Side-chain changes in a minibinder against FliW

The target was FliW, a flagellar assembly factor from Syntrophus aciditrophicus. The site was a broad surface of strands, loops and helices, with hydrophobic patches bordered by charged residues. The 63-residue binder lay across it with an N-terminal tail and three helices. All structures and binding effects described here were computed, and none was measured.

Target sequence: MKISTTRFGMIEISESDIILMRRGILGFEESKKYALLYQDVKNPFLWFQSLDDGATAFVVIDPFLLQPYYQPELNDDTLEKLEIDNPEDVALMVIVSIRSNPVLLTANLRAPIVINAAKKKACQVVLEDSRFPIRYDILKNREFLLGGHCYEISATAP

Starting binder: MKITLEGGSGLTKEFIKRAEDFKKLSREEKRRRLIKVFRGQMKQDPEFTEKSVEELVSLLLAR

At the outset, the binder's tail paired with the backbone of target Pro72, Leu74 and Asp76. Helix 1 set Phe15 against target Leu46 and Met93, helix 2 covered target Phe45 and Ile98, and helix 3 met target Val103, Leu105 and Leu139. Each round edited the best design so far, the incumbent.

1. L11M, in helix 1, was predicted to bind slightly more tightly and was kept. The leucine had touched target Ala91, and the methionine held that contact while reaching target Ala117. A longer, more flexible hydrophobic chain probably suited this patch of small residues, although the binder's Met1 lost its hydrogen bonds to target Asp76.

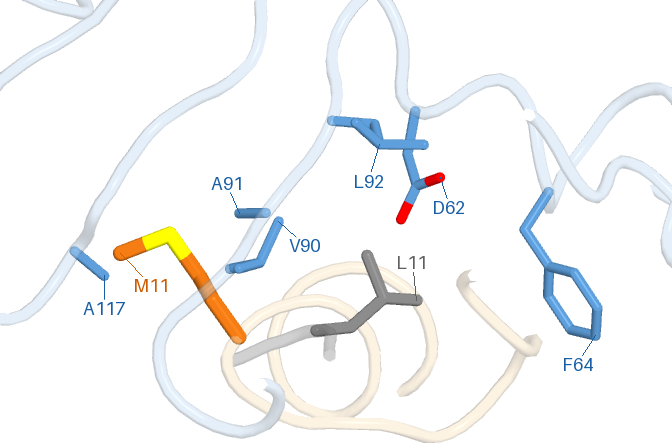
L11M near target Ala91 and Ala117, with the old side chain gray, the new one orange and target residues blue. Here and below, any dashes link polar atoms that lie close in one sampled model; a bond that most other predictions lack is treated as absent in the text.

2. V37F, in helix 2, left the modelled interaction about the same and was dropped. The valine had rested on target Asn43 and Phe45, with a backbone hydrogen bond to target Trp47. The ring spread over target Phe45, Leu46, Trp47 and Val59, but that bond disappeared, as did the one from binder Arg33 to target Asn43. Added packing may have been offset by lost polar contacts.

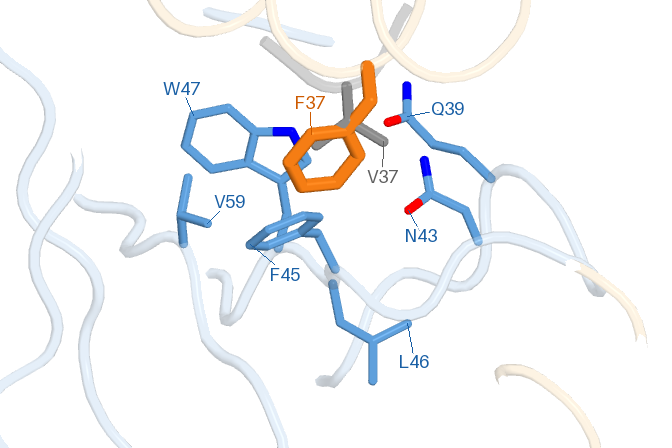
V37F beside target Phe45, Leu46, Trp47 and Val59.

3. With L5K+Q44K+S52D the modelled interaction got stronger, and this design became the incumbent. In the tail, Leu5 had by now no steady partner, whereas Lys5 lay against target Phe64. In helix 2, Lys44 gave up the glutamine's hydrogen bond to target Arg7 and only grazed that region. In helix 3, Asp52 settled against target Ser100, which the serine had merely brushed. Binder Ser9 also gained hydrogen bonds to the backbone of target Val90. A better-seated tail was one possible cause, but no single edit could be credited.

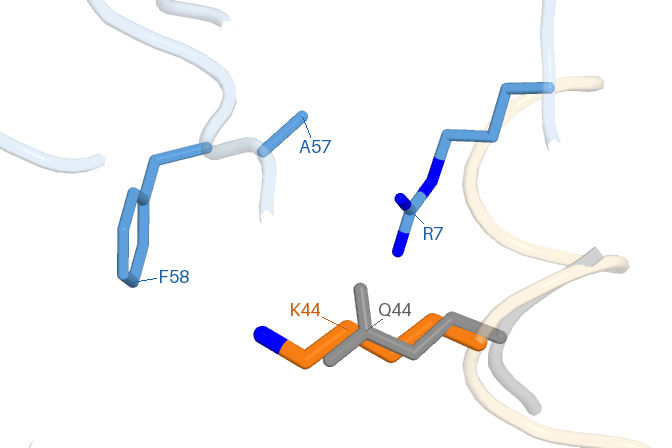
Q44K near target Arg7, Ala57 and Phe58.

4. K44Y made no real difference to predicted binding, so Lys44 stayed. Where the lysine had hardly engaged, the tyrosine hydrogen-bonded to target Thr6 and lay against target Thr6, Arg7 and Ala55. The contacts did not explain why this closer fit brought no benefit.

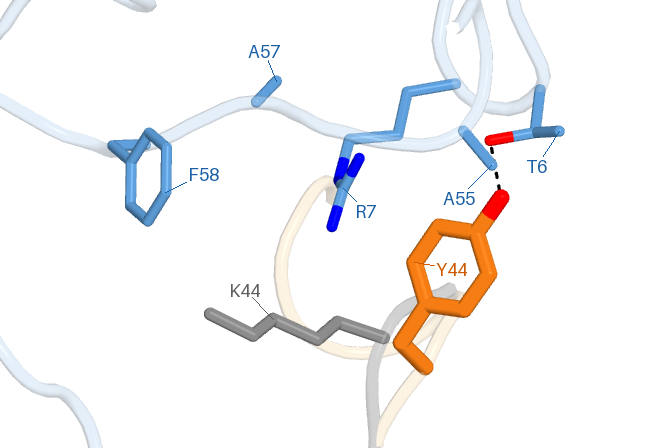
K44Y among target Thr6, Arg7 and Ala55.

5. T4W+S9V+R33Y was predicted to bind about as tightly as the incumbent and was set aside. The tail moved: Thr4 had touched target Gln71, but Trp4 lay on target Leu36, Tyr38 and Leu46. Val9 lost the serine's hydrogen bonds to target Glu88 and Val90. In helix 2, Tyr33 stayed against target Asp40 and Lys42 without the arginine's salt bridge to Asp40. New aromatic packing may have balanced these polar losses.

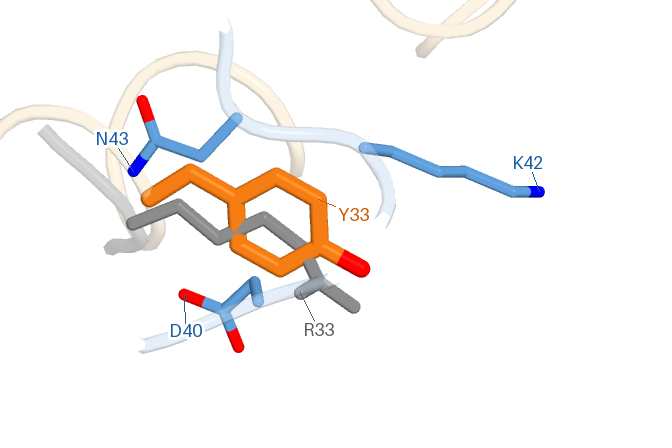
R33Y beside target Asp40, Lys42 and Asn43.

6. After R18M, in helix 1, the modelled interaction was essentially unchanged, and the incumbent stood. The arginine had lain along target Tyr38 and Val41 and donated hydrogen bonds to the backbone of target Asp40 and Asn43. Methionine kept only the Tyr38 contact. Those bonds perhaps contributed little overall, as is common where water competes for them.

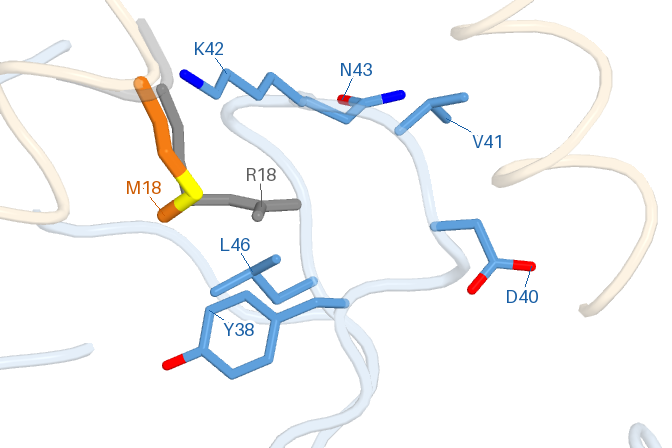
R18M near target Tyr38, Asp40, Val41 and Asn43.

7. L25W+L34Y+L60F was predicted to bind far more weakly and was discarded. Leu25, in the loop after helix 1, had touched target Lys42; Leu34, in helix 2, target Phe45; and Leu60, in helix 3, target Leu105, Leu139 and Arg142. With aromatics at all these positions, the binder could no longer be placed reliably. Crowding of the interface or of the binder's own core was plausible, but there were no trustworthy new contacts to interpret.

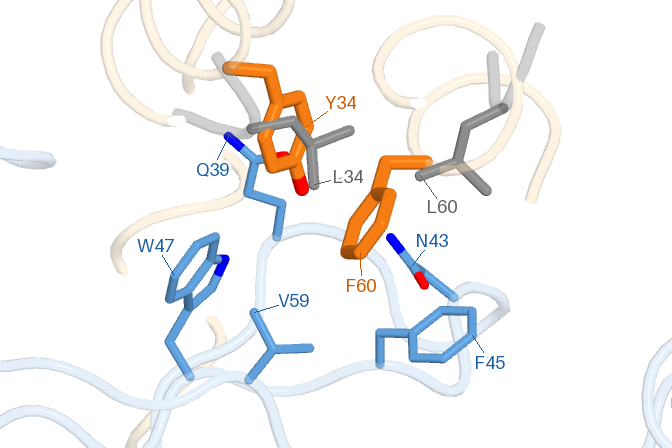
L60F and L34Y near target Asn43, Phe45 and Trp47, with the old binder laid onto the new pose.

8. K5L+F22Y+R63E made the modelled interaction much weaker and was not kept. Leu5 left target Phe64 for the patch it had occupied at the start, formed by target Pro72, Leu74, Val90 and Leu92. The tail slid accordingly, and binder Met1 lost target Leu74, Leu79 and Pro87 while bonding to target Asp76. In helix 1, Tyr22 retained target Lys42 and Pro44 and added Leu145. At the C-terminus, Glu63 lost the arginine's glancing contact with target Arg142. The changed tail register may have been costly, though the edits could not be separated.

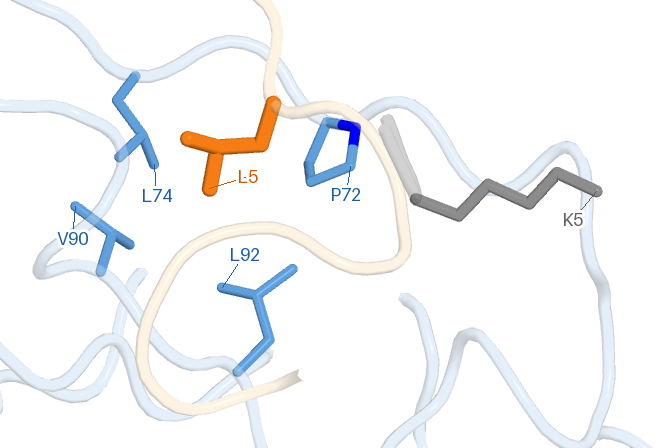
K5L near target Pro72, Leu74, Val90 and Leu92, with the old binder superimposed on the new pose.

9. F15W+D21Y+R33E probably weakened the modelled interaction, and the incumbent remained. In helix 1, Trp15 kept the phenylalanine's partners, target Leu36, Leu46, Asp62 and Met93, and reached others, including Val60 and Leu65. Tyr21 touched target Lys42 as the aspartate had. Glu33 lost the salt bridge to target Asp40, bonding instead to the backbone of target Lys42. An acid near that aspartate, or a bulky ring disturbing nearby binder hydrogen bonds to target Val90, could have been responsible.

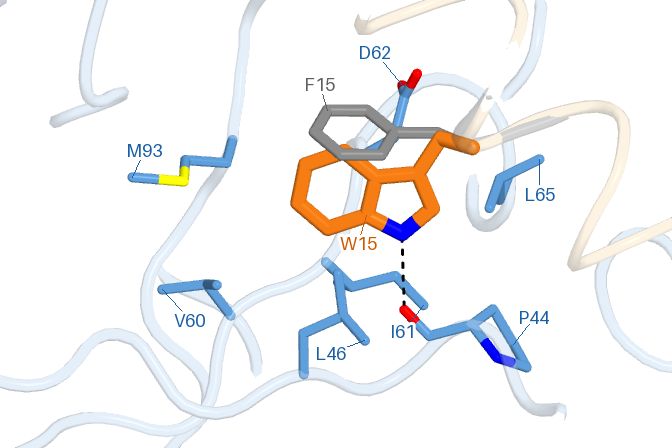
F15W among target Pro44, Leu46, Val60, Asp62 and Met93.

10. K23T+L34V+L60W was predicted to bind more weakly and was dropped. In helix 1, Thr23 still touched target Leu145, Leu146 and Gly147 but lacked the lysine's hydrogen bond to the backbone of target Phe144. Val34 remained on target Phe45, while Trp60 added target Phe45, Leu145 and Leu146 to the leucine's contacts. The missing bond, or strain from the larger ring, may have outweighed the wider packing.

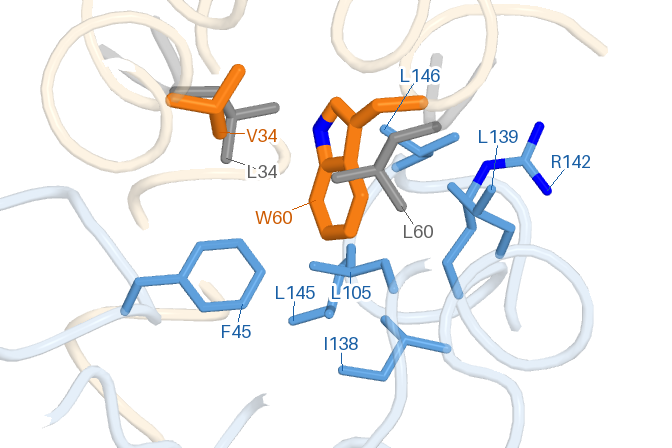
L60W and L34V near target Phe45, Leu105, Leu139 and Arg142.

11. With F15R+K23L+R33K the modelled interaction got weaker, so none of these edits was kept. Arg15 hydrogen-bonded to the backbone of target Leu92 but lost target Leu36 and Leu46, putting a charge where a ring had covered hydrophobic surface. Leu23 could not make the lysine's bond to target Phe144. Lys33 preserved the salt bridge to target Asp40, which made the helix 1 edits the likelier causes.

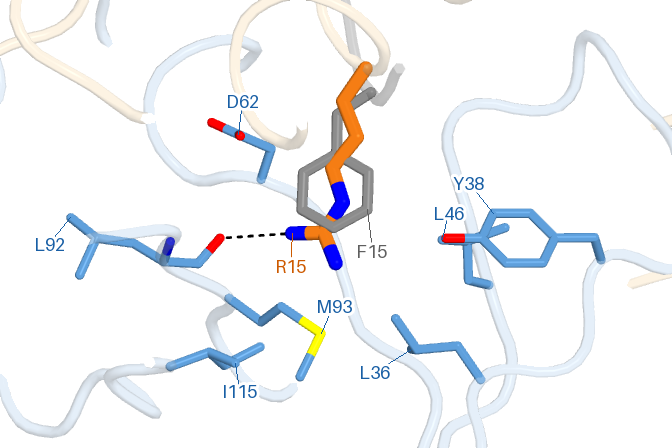
F15R near target Leu36, Leu46, Asp62, Leu92 and Met93.

12. K43Y, in helix 2, was predicted to bind slightly more tightly and gave the new incumbent. The lysine had lain against target Arg7; the tyrosine covered both Arg7 and Thr6, and binder Lys44 gained a hydrogen bond to the backbone of target Ala57. A neutral aromatic ring was probably a better neighbour for arginine than another positive charge.

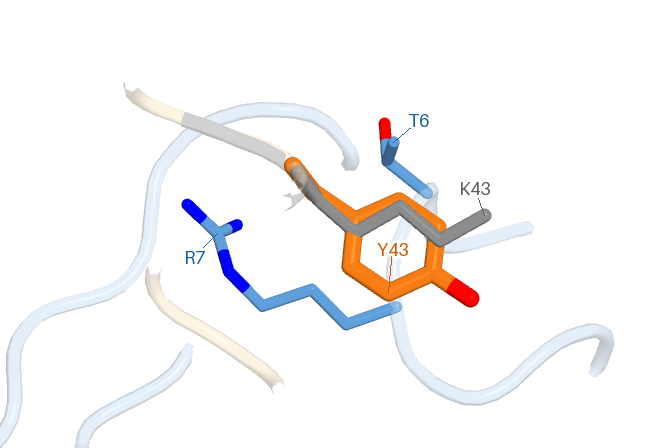
K43Y beside target Thr6 and Arg7.

13. L59Y, in helix 3, left predicted binding about level and was not adopted. The tyrosine kept the leucine's contact with target Leu139 and its backbone hydrogen bond to target Arg142, but lost target Val103. The ring found no new partner and apparently offered no advantage.

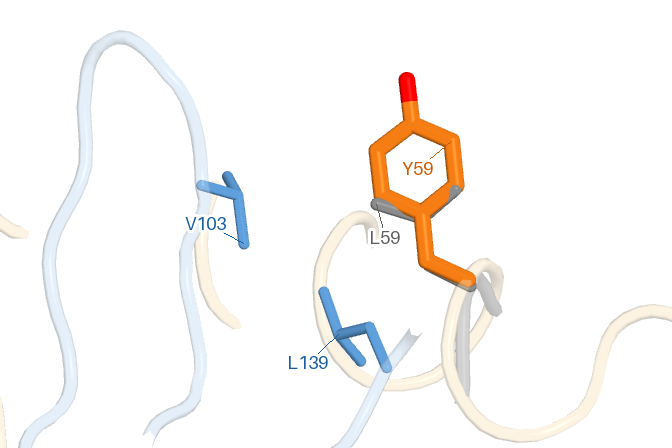
L59Y near target Val103 and Leu139.

14. S58D, also in helix 3, had no appreciable effect on the modelled interaction, and Ser58 stayed. Neither side chain made steady contact with the target, so the added charge presumably faced solvent.

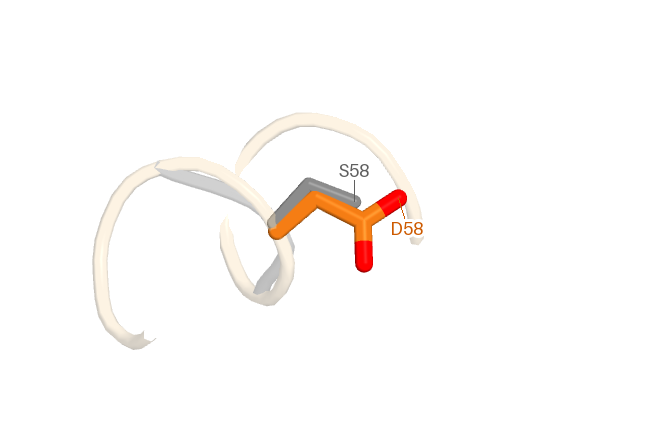
S58D, with no target residue close enough to be drawn.

The best design was the incumbent from round 12, carrying L5K+L11M+K43Y+Q44K+S52D. It was predicted to bind far more tightly than the starting binder, with a confidently modelled interface.

Final binder: MKITKEGGSGMTKEFIKRAEDFKKLSREEKRRRLIKVFRGQMYKDPEFTEKDVEELVSLLLAR

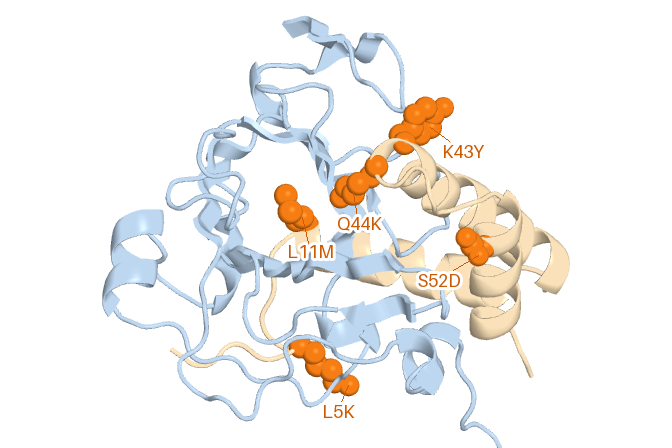
The final complex, with the target pale blue, the binder pale orange and side chains that differ from the start as orange spheres.

Taken together, the predictions favored a binder that covered FliW's hydrophobic patches with closely fitting side chains. In helix 1, this meant a flexible Met11 by target Ala91 and Ala117, Phe15 on target Leu36, Leu46 and Met93, and Phe22 on target Pro44. Binder Leu34, Phe38, Phe48, Leu56 and Leu60 covered the surface around target Phe45, Ile98, Leu105 and Leu139, although several of these positions were never varied. The favored tail register paired binder Met1 and Ile3 with the backbone of target Leu74 and Pro72, leaving the long chain of binder Lys5 on target Phe64.

At the polar edges, the predictions favored an aromatic at binder position 43 beside target Arg7. The best design also had binder Asp52 against target Ser100, a long hydrogen-bond donor at position 23 for the backbone of target Phe144, and Arg33 facing target Asp40, though tyrosine was tolerated there in one combination. The changes to avoid, all seen only alongside other edits, were aromatics replacing binder leucines 25, 34 and 60, a return to Leu5, a charge at position 15, loss of Lys23 and, less certainly, an acid at position 33. Larger rings that simply touched more of the target, as at binder positions 37 and 44, brought no predicted gain.